The binder covers a patch of a BrnT family toxin from an unclassified Massilia where nonpolar side chains lie among acidic ones. The patch takes in the N-terminus, part of a helix, and several strands with their connecting loops. The binder is an antibody Fv. None of these designs has been made or assayed, so every structure and binding effect is a prediction.

Target sequence: MLLWDENKRRQNLLSHGVDFALLEQSFGLPMQTEEDKTYAYGEQRLRSICWYYDRAVVVVWTPAGDDARIISSWKANHCETRKYLEEFSFPRSG

Starting design: VH: QVQLKESGPGLVAPSQSLSITCTVSGFSLTDYGVNWVRQPPGKGLEWLGMIMNRYLIGYNSALKSRLSISKDNSKSQVFLKMNSLHTDDTARYYCARDLRFISDYWGQGTTLTVSS VL: DIQMTQSPASLSASVGETVTITCRASGNIDGSLAWYQQKQGKSPQLLVYYASSLADGVPSRFSGSGSGTQYSLKINSLQPEDFGSYYCQHHKSYPITFGGGTKLEIK

This is the structural model for those sequences.
């Protein structure tokens, strides 16, 4: 299941317009994942490009046993969105 | 002591399926992922894929349609399955402990020969 | 996908010499590069990660360097036990990929 800090979920929704509680469906679609090097060697931190509703989003998260702990999420930029759509040939709405 | 050991069929006919088990000890599969890597005779290393959990599974792009990686945490086992085998799938197959996309401990490997 | 180009494919050198093996990535990997040593008939062993960090137990005569798309492994004062093959691997993103390898032969 997806896990998060509730205060961070609320702040992320206000600041970025992405609700962690709605990311479960995004993790069921294709993802582009890389290491998030913003932390030193230790806890693994991942940065994924995912599909969220009608757009690509960035999700920073870490594995937590069999679960995924969400740290932050925001709208992907134009370059990131284009790379996602090119790799997965995702049908566009409209 | 961190250990990984691969166990597989050794010899398989073309068009059939491969199943290899990686049994680990000295660490928990809830804390670390596992990479699968193969090496054809006299050739280099080829990454096949990895599993950390159901949200973090990766596959080699060229082999993705034929590969499946799964695990059983309680048995300390990771499973590699490959369908539609060809003779050029003949290789030594390794499992290795994943730490931040790096393979820090490796098994001995097990040889798969695909031949009529 | 990021491709790794490793050179040279093979190399002969004498004990005591210093050698350098290079690895180029087709895209920026921002220092996320590992080096492995594989002795004949054995499993690979991690030597270097994050371009320049030595794995535990690796002699200080090994050193890694580089940034962006260009990386090197240097072996100072070659010893007989350094014979074998060397592989780079980026650890930036999935899929990870290995370089083609360098076979190091001691004269």
């Amino acid at each position: 299941m997806l896990l998060w800090d509730e205060n961070k979920r609320r702040q992320n929704l206000l600041s970025h317009g992405v609700d962690f509680a709605l990311l479960e469906q995004s993790f069921g679609l294709p993802m582009q994942t890389e290491e998030d090097k913003t932390y030193a060697y230790g806890e693994q931190r991942l940065r994924s490009i995912c599909w969220y509703y009608d757009r690509a989003v960035v999700v920073v998260w870490t594995p937590a046993g069999d679960d995924a702990r969400i740290i932050s999420s925001w709208k992907a930029n134009h370059c990131e969105t284009r790379k996602y759509l090119e790799e997965f040939s995702f049908p566009r709405s409209g | 002591q961190v250990q990984l050991k691969e166990s597989g069929p050794g010899l398989v006919a073309p068009s059939q399926s491969l199943s290899i088990t990686c049994t680990v000890s000295g660490f928990s599969l809830t804390d670390y992922g596992v990479n699968w890597v193969r090496q054809p005779p006299g050739k280099g290393l080829e990454w096949l894929g990895m599993i950390m959990n159901r949200y973090l599974i990766g596959y080699n792009s060229a082999l993705k349609s034929r590969l499946s990686i799964s695990k059983d945490n309680s048995k300390s086992q990771v499973f590699l399955k490959m369908n539609s085998l060809h003779t050029d799938d003949t290789a030594r197959y390794y499992c290795a402990r994943d730490l931040r996309f790096i393979s820090d401990y490796w098994g001995q490997g097990t040889t798969l020969t695909v031949s009529s | 996908d990021i491709q790794m180009t490793q050179s040279p494919a093979s190399l002969s050198a004498s004990v005591g010499e210093t050698v350098t093996i290079t690895c180029r990535a087709s895209g920026n990997i921002d220092g996320s590069l590992a080096w492995y040593q594989q002795k004949q008939g054995k499993s690979p062993q991690l030597l270097v990660y994050y371009a320049s960090s030595l794995a535990d137990g690796v002699p200080s005569r090994f050193s890694g360097s580089g940034s962006g798309t260009q990386y090197s492994l240097k072996i100072n004062s070659l010893q007989p036990e350094d014979f074998g093959s060397y592989y780079c691997q980026h650890h930036k993103s999935y899929p990870i990929t290995f370089g083609g390898g360098t076979k190091l032969e001691i004269k």

Numbering is sequential along each chain. Binder residues are labelled VH or VL, and unlabelled residues belong to the target. Each design is compared with the parent sequence, the best one so far.

## Design 1: VH 53, VL 30 and 32

Mutating VH asparagine 53 to threonine, VL aspartate 30 to methionine and VL serine 32 to arginine is a predicted loss for binding. VH Asn53, in CDR-H2, hydrogen-bonds to the backbone of Gly65 and Asp67, whereas the shorter, branched threonine only rests against Asp66. VL Met30 touches Lys37 without the former backbone hydrogen bond. VL Arg32 gains a salt bridge to Glu35, which apparently does not make up for the losses.

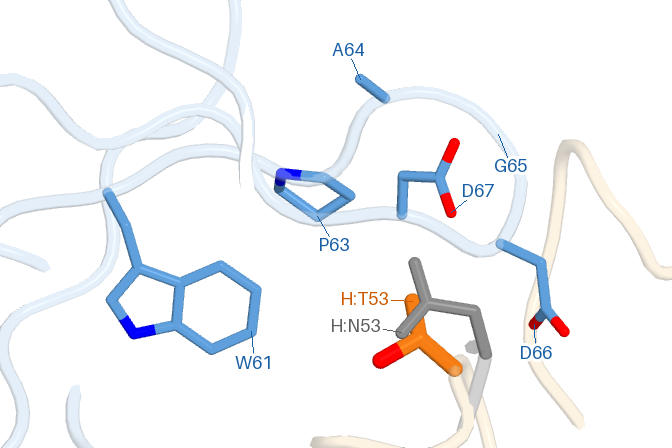
VH asparagine 53 to threonine beside Gly65, Asp66 and Asp67, with the old side chain gray, the new one orange and target residues blue. These views use one predicted model apiece and draw its polar contacts as dashes; a bond that most other predictions lack is treated as absent in the text.

## Design 2: VH 53 and VL 94

With VH asparagine 53 to alanine and VL tyrosine 94 to asparagine, the binder's modelled hold on the target is weaker. The pose shifts, leaving VH Ala53 in a backbone hydrogen bond with Gly28. VL Asn94 loses the backbone pairing with Thr33 and only grazes Gln25. Alanine has no amide to grip the Gly65 loop, which may help explain the slip.

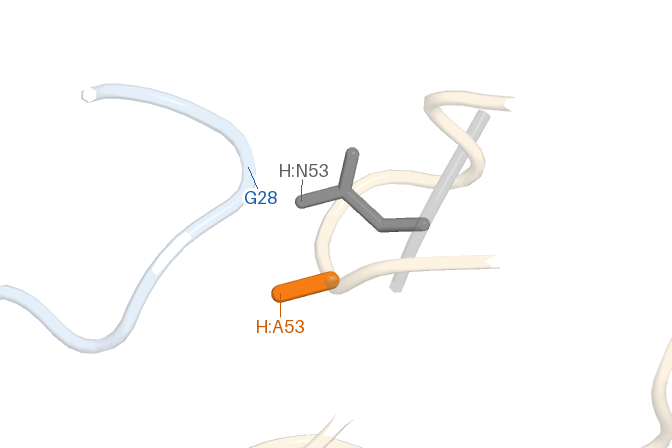
VH asparagine 53 to alanine near Gly28, with the old binder laid onto the new pose.

## Design 3: VH 55, VL 50 and 94

This design takes the parent sequence and changes VH tyrosine 55 to lysine, VL tyrosine 50 to tryptophan and VL tyrosine 94 to phenylalanine. It is predicted to be the weaker binder, and it docks differently.

VH Tyr55 nestles among Met1, Leu2, Phe27, Trp61, Asp67 and Ala68, hydrogen-bonding to Glu24 and the Met1 backbone. Tyrosine suits such a site, with a ring for the nonpolar surfaces and a hydroxyl for polar partners. The lysine finds no lasting contact. VL Trp50 leaves Glu35 and Lys37 for Phe90, and VL Phe94 leaves Thr33 and just brushes Gln25.

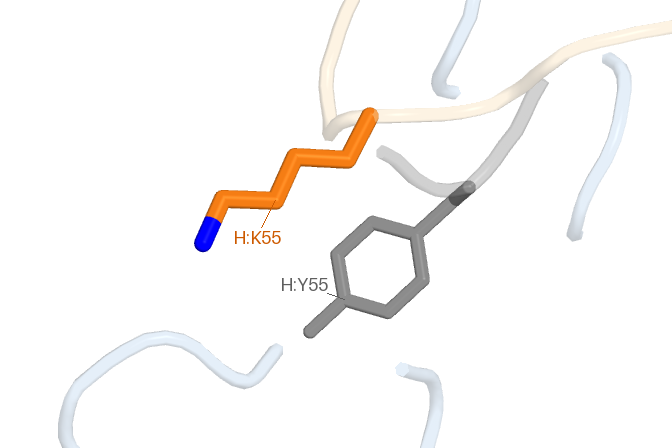
VH tyrosine 55 to lysine, with the old binder laid onto the new pose and no target residue near enough to draw.

## Design 4: VH 53, VL 50 and 94

Once VH asparagine 53 to valine, VL tyrosine 50 to lysine and VL tyrosine 94 to aspartate are introduced, the Fv is expected to bind far more weakly. No reliable complex emerges, so the new contacts are unknown. Valine cannot form the side-chain hydrogen bonds of asparagine, and aspartate brings negative charge toward an acidic strand. Either could contribute, as could losing the VL Tyr50 ring.

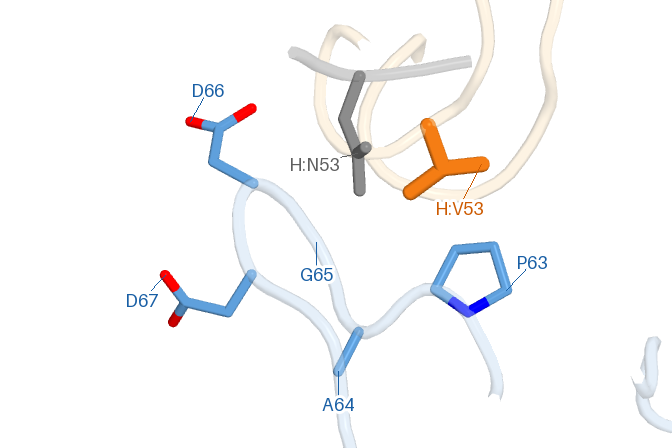
VH asparagine 53 to valine near Gly65, Asp66 and Asp67, with the variant laid onto the earlier pose.

## Design 5: VH 99 and 101

Mutating VH leucine 99 to phenylalanine and VH phenylalanine 101 to leucine is a computed gain for binding. Both sit in CDR-H3. VH Phe101 lies against Glu34 and Leu46, while the smaller leucine touches Glu35. Neither residue at VH 99 engages the target consistently. The contacts offer no clear explanation, though the loop may settle better. Both mutations enter the parent sequence.

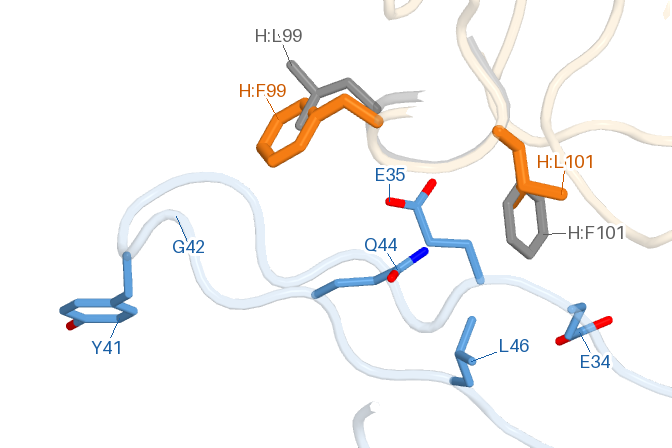
VH phenylalanine 101 to leucine and VH leucine 99 to phenylalanine, with Glu34, Glu35 and Leu46.

## Design 6: VH 55, 56 and 100

In the design with VH tyrosine 55 to arginine, VH leucine 56 to tyrosine and VH arginine 100 to tyrosine, the predicted hold is far weaker. The binder has no dependable placement. In the parent, VH Arg100 forms a salt bridge with Glu35 and hydrogen-bonds to the Gly42 and Glu43 backbone, work suited to a long, positive side chain. That is removed along with the VH Tyr55 ring and the leucine beside Leu46 and Trp61, so no single mutation can be blamed.

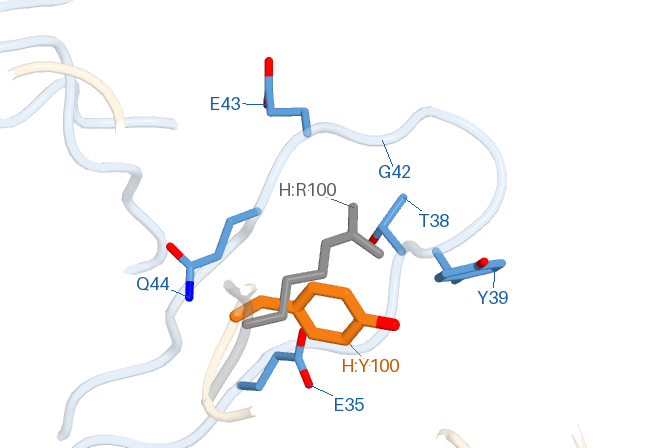
VH arginine 100 to tyrosine near Glu35, Gly42, Glu43 and Gln44, with the variant laid onto the earlier pose.

## Design 7: VH 52 and 56

Changing VH methionine 52 to glutamine and VH leucine 56 to isoleucine in the parent gives the weaker binder in the prediction. VH Gln52 stays against Pro63 and adds a hydrogen bond to Gln44. VH Ile56 keeps Leu46 and Trp61 and also reaches Pro63, while VH Lys71 gains a salt bridge to Asp66. These added contacts do not explain the loss. Burying a polar amide or fitting a differently branched side chain may carry a cost.

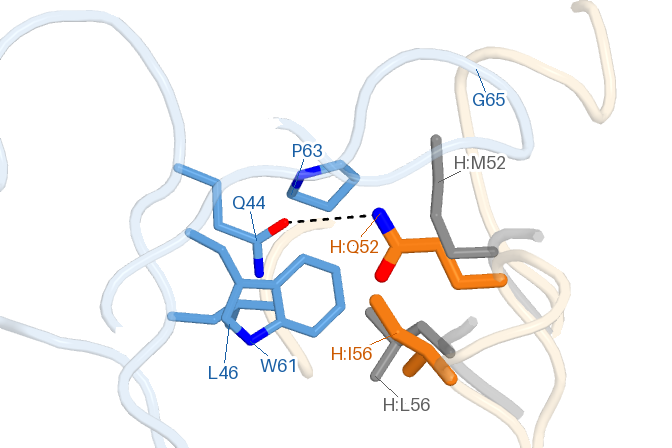
VH leucine 56 to isoleucine and VH methionine 52 to glutamine, with Gln44, Leu46, Trp61 and Pro63.

## Design 8: VH 102, VL 93 and 94

With VH isoleucine 102 to threonine, VL serine 93 to glycine and VL tyrosine 94 to phenylalanine, the Fv becomes a tighter binder in the model. VH 102 has no persistent contact before or after. VL Gly93 gives up serine's contact with Glu34 and skims the strand from Thr33 to Glu35. VL Phe94 keeps the backbone hydrogen bond to Thr33 but loses the packing there. Elsewhere, VL Tyr50 gains packing against Glu35 and VH Lys71 pairs with Asp66.

Glycine may let CDR-L3 lie more comfortably along the strand, though its effect is not isolated. All three mutations are carried forward.

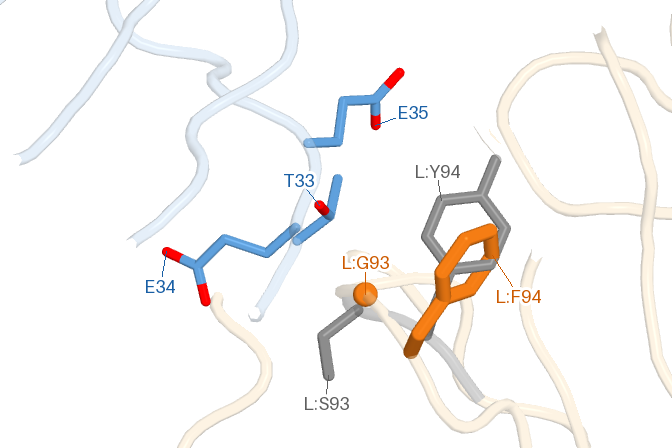
VL serine 93 to glycine and VL tyrosine 94 to phenylalanine, beside Thr33, Glu34 and Glu35.

## Design 9: VH 100 and VL 93

Mutating VH arginine 100 to proline and VL glycine 93 to phenylalanine is a large predicted loss for binding. In this parent, the arginine hydrogen-bonds to the Gly42 backbone and lies against Gln44. Proline holds neither contact and restricts the loop's backbone. VL Phe93 leans on Glu34, and VL Ser32 and VL Lys92 gain hydrogen bonds to Glu35, but these additions seem insufficient.

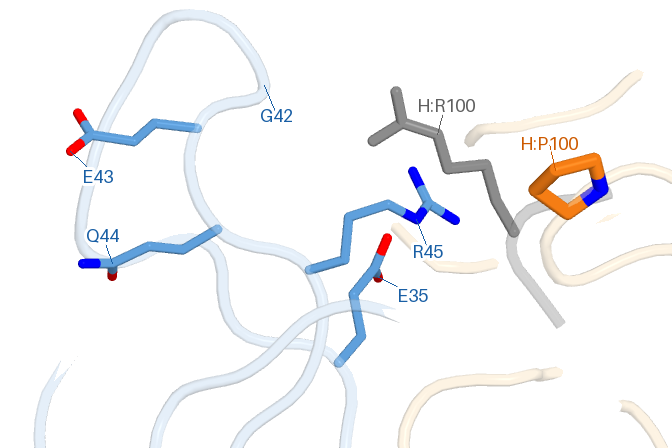
VH arginine 100 to proline, with Glu35, Gly42 and Gln44.

## Design 10: VL 50 and 94

With VL tyrosine 50 to arginine and VL phenylalanine 94 to serine, the computed hold is weaker. VL Tyr50, in CDR-L2, hydrogen-bonds to Glu35 and lies against it and Lys37. Although arginine might seem a natural partner for glutamate, it turns to Tyr39 and hydrogen-bonds to that backbone. VL Ser94 preserves the backbone link to Thr33. The loss of one or both rings probably matters, despite a new salt bridge from VH Arg54 to Asp67.

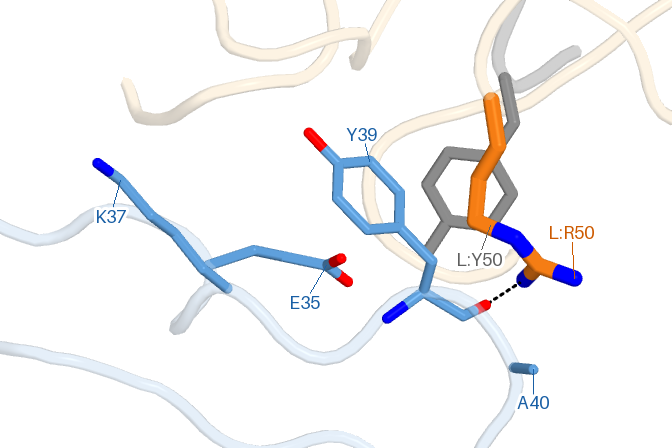
VL tyrosine 50 to arginine, with Glu35, Lys37 and Tyr39.

## Design 11: VH 58 and VL 94

Built from the parent with VH glycine 58 to glutamate and VL phenylalanine 94 to tyrosine, this design is expected to be the stronger binder. The restored tyrosine packs against Thr33 again while keeping the backbone hydrogen bond. VH Glu58 only grazes Thr33, which glycine did not engage. VH Tyr55 gains packing with Glu24, and the salt bridge from VH Lys71 to Asp66 disappears. A snugger fit around Thr33 is a plausible reason for the gain. Both mutations join the parent sequence.

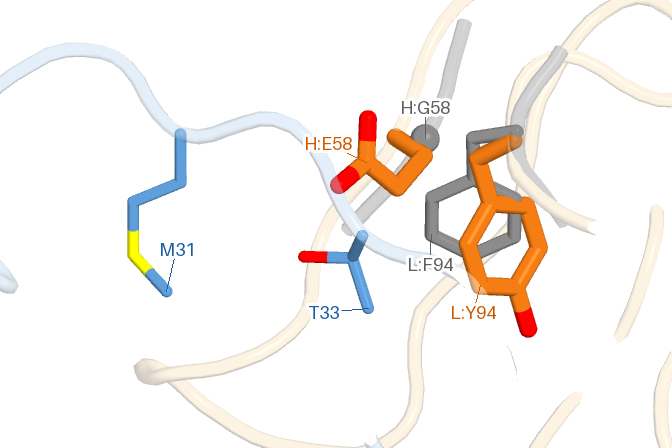
VL phenylalanine 94 to tyrosine and VH glycine 58 to glutamate, with Met31 and Thr33.

## Design 12: VH 53 and VL 31

Once VH asparagine 53 to aspartate and VL glycine 31 to valine are introduced, predicted binding becomes far weaker. Aspartate has asparagine's shape but lacks its hydrogen-bond donor. It loses the bonds to Gly65 and Asp67 and puts a negative charge against Asp66. VH Tyr55 also loses Trp61, and VH Leu56 loses Leu46. VL 31 only brushes Lys37 either way, so the aspartate is the likelier cause.

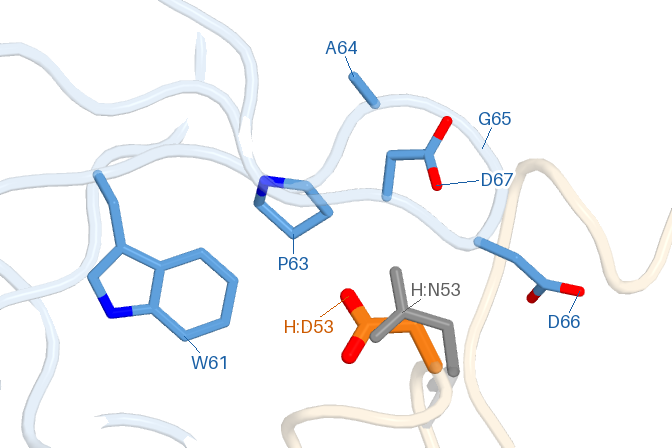
VH asparagine 53 to aspartate, beside Gly65, Asp66 and Asp67.

## Design 13: VH 30 and 56

Mutating VH threonine 30 to valine and VH leucine 56 to isoleucine is a modelled loss for binding. VH 30 remains at the fringe near Gly65, and isoleucine still meets Leu46 and Trp61. The neighbouring VH Tyr55, however, loses packing with Met1 and Glu24. A small disturbance of that ring may outweigh the new salt bridges from VH Lys71 to Asp66 and VL Lys92 to Glu34.

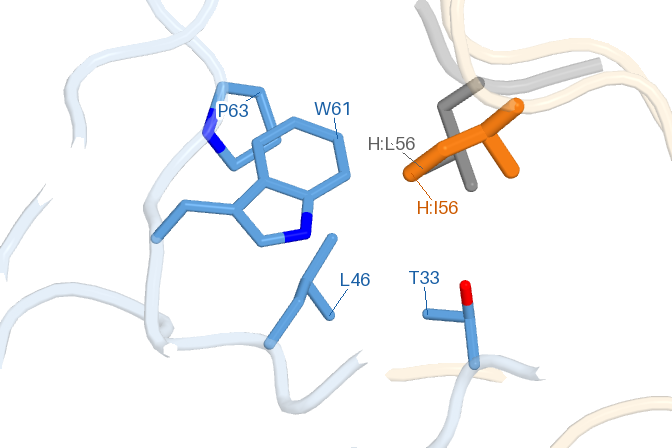
VH leucine 56 to isoleucine, with Leu46, Trp61 and Pro63.

## Design 14: VH 55 and VL 30

In the design with VH tyrosine 55 to histidine and VL aspartate 30 to tyrosine, the expected hold is far weaker. The complex is too uncertain to read contacts from. Histidine is aromatic but smaller and more polar, and it probably cannot both cover Phe27 and Trp61 and reach Glu24. The mutation at VL 30 may also disturb the backbone hydrogen bond with Lys37.

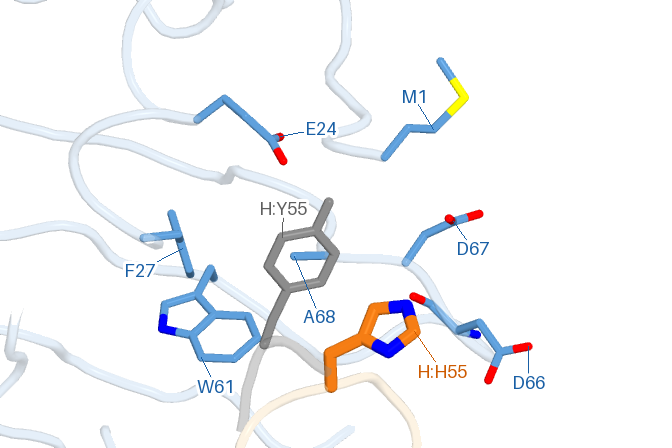
VH tyrosine 55 to histidine near Glu24, Phe27 and Trp61, with the variant laid onto the earlier pose.

## Design 15: VH 55 and VL 30

Changing VH tyrosine 55 to asparagine and VL aspartate 30 to threonine in the parent yields a much weaker predicted binder. Again no trustworthy pose is found. Asparagine can form hydrogen bonds but would leave much of the tyrosine's nonpolar site empty. The change next to Lys37 may add to the cost.

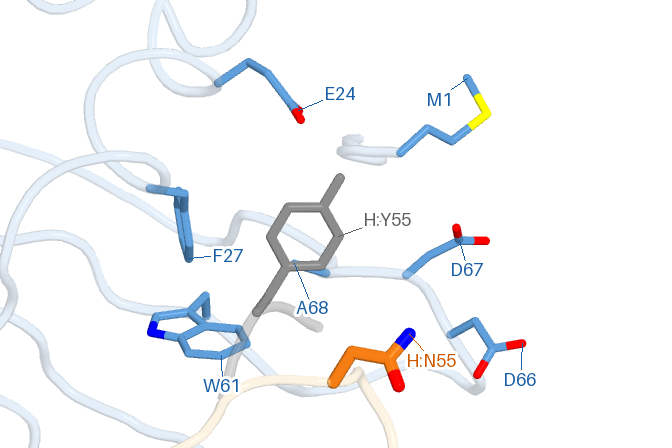
VH tyrosine 55 to asparagine near Met1, Phe27 and Trp61, with the variant laid onto the earlier pose.

## Design 16: VH 55 and VL 93

With VH tyrosine 55 to lysine and VL glycine 93 to glutamate, the Fv becomes a far weaker binder in the calculation. This time lysine occupies the site, forming salt bridges with Glu24 and Asp67, but it loses Met1 and Leu2. VH Leu56 also parts from Leu46. VL Glu93 pairs with Lys83 yet sits close to the like charge of Glu34. The new salt bridges apparently cannot offset the missing ring and the repulsion.

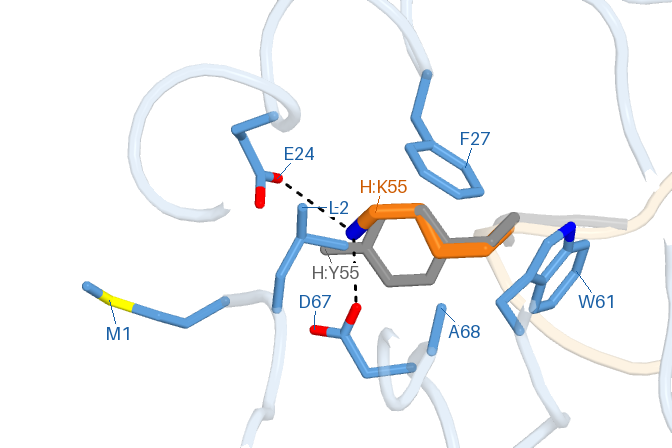
VH tyrosine 55 to lysine, with Met1, Leu2, Glu24, Phe27, Trp61 and Asp67.

## The resulting Fv

Design 11 is the best overall, with a confidently modelled interface and far better predicted binding than the start. It carries VH Glu58, VH Phe99, VH Leu101, VH Thr102 and VL Gly93, while VL 94 has returned to tyrosine.

Final design: VH: QVQLKESGPGLVAPSQSLSITCTVSGFSLTDYGVNWVRQPPGKGLEWLGMIMNRYLIEYNSALKSRLSISKDNSKSQVFLKMNSLHTDDTARYYCARDFRLTSDYWGQGTTLTVSS VL: DIQMTQSPASLSASVGETVTITCRASGNIDGSLAWYQQKQGKSPQLLVYYASSLADGVPSRFSGSGSGTQYSLKINSLQPEDFGSYYCQHHKGYPITFGGGTKLEIK

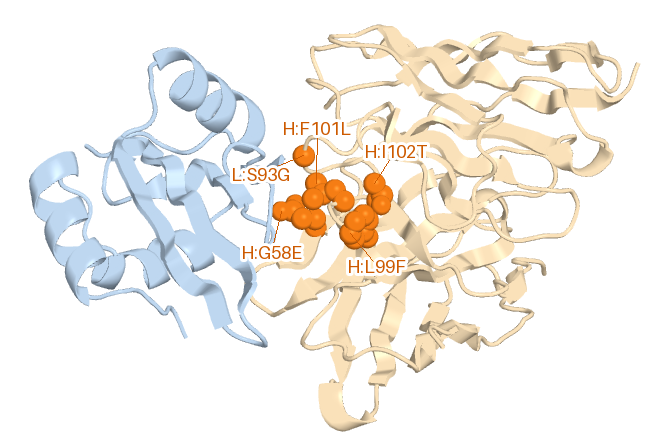
The whole final complex, with the target pale blue, the binder pale orange and side chains that differ from the start as orange spheres.

## What the target wants

The predictions favor keeping the main contacts and adjusting the residues around them. Because the mutations come in groups, preferences at single positions are inferences.

In CDR-H2, they favor VH Tyr55, with its ring among Leu2, Phe27 and Trp61 and its hydrogen bonds to Met1 and Glu24. VH Asn53 supplies a neutral amide for the backbone of Gly65 and Asp67. VH Met52 and VH Leu56 provide nonpolar cover for Pro63, Leu46 and Trp61.

Around Glu35, they favor the long, positive VH Arg100, which also reaches Gly42 and Gln44, and the ring and hydroxyl of VL Tyr50. VL Asp30 is best kept beside Lys37. CDR-L3 pairs with the target's backbone through VL Lys92 and VL Tyr94, with a small glycine favored between them.

The predictions disfavor negative charge next to Asp66 or Glu34, bulk at VL 93, and trading the interface tyrosines for charged or smaller residues. Even on this acidic surface, an added salt bridge does not by itself signal a better design.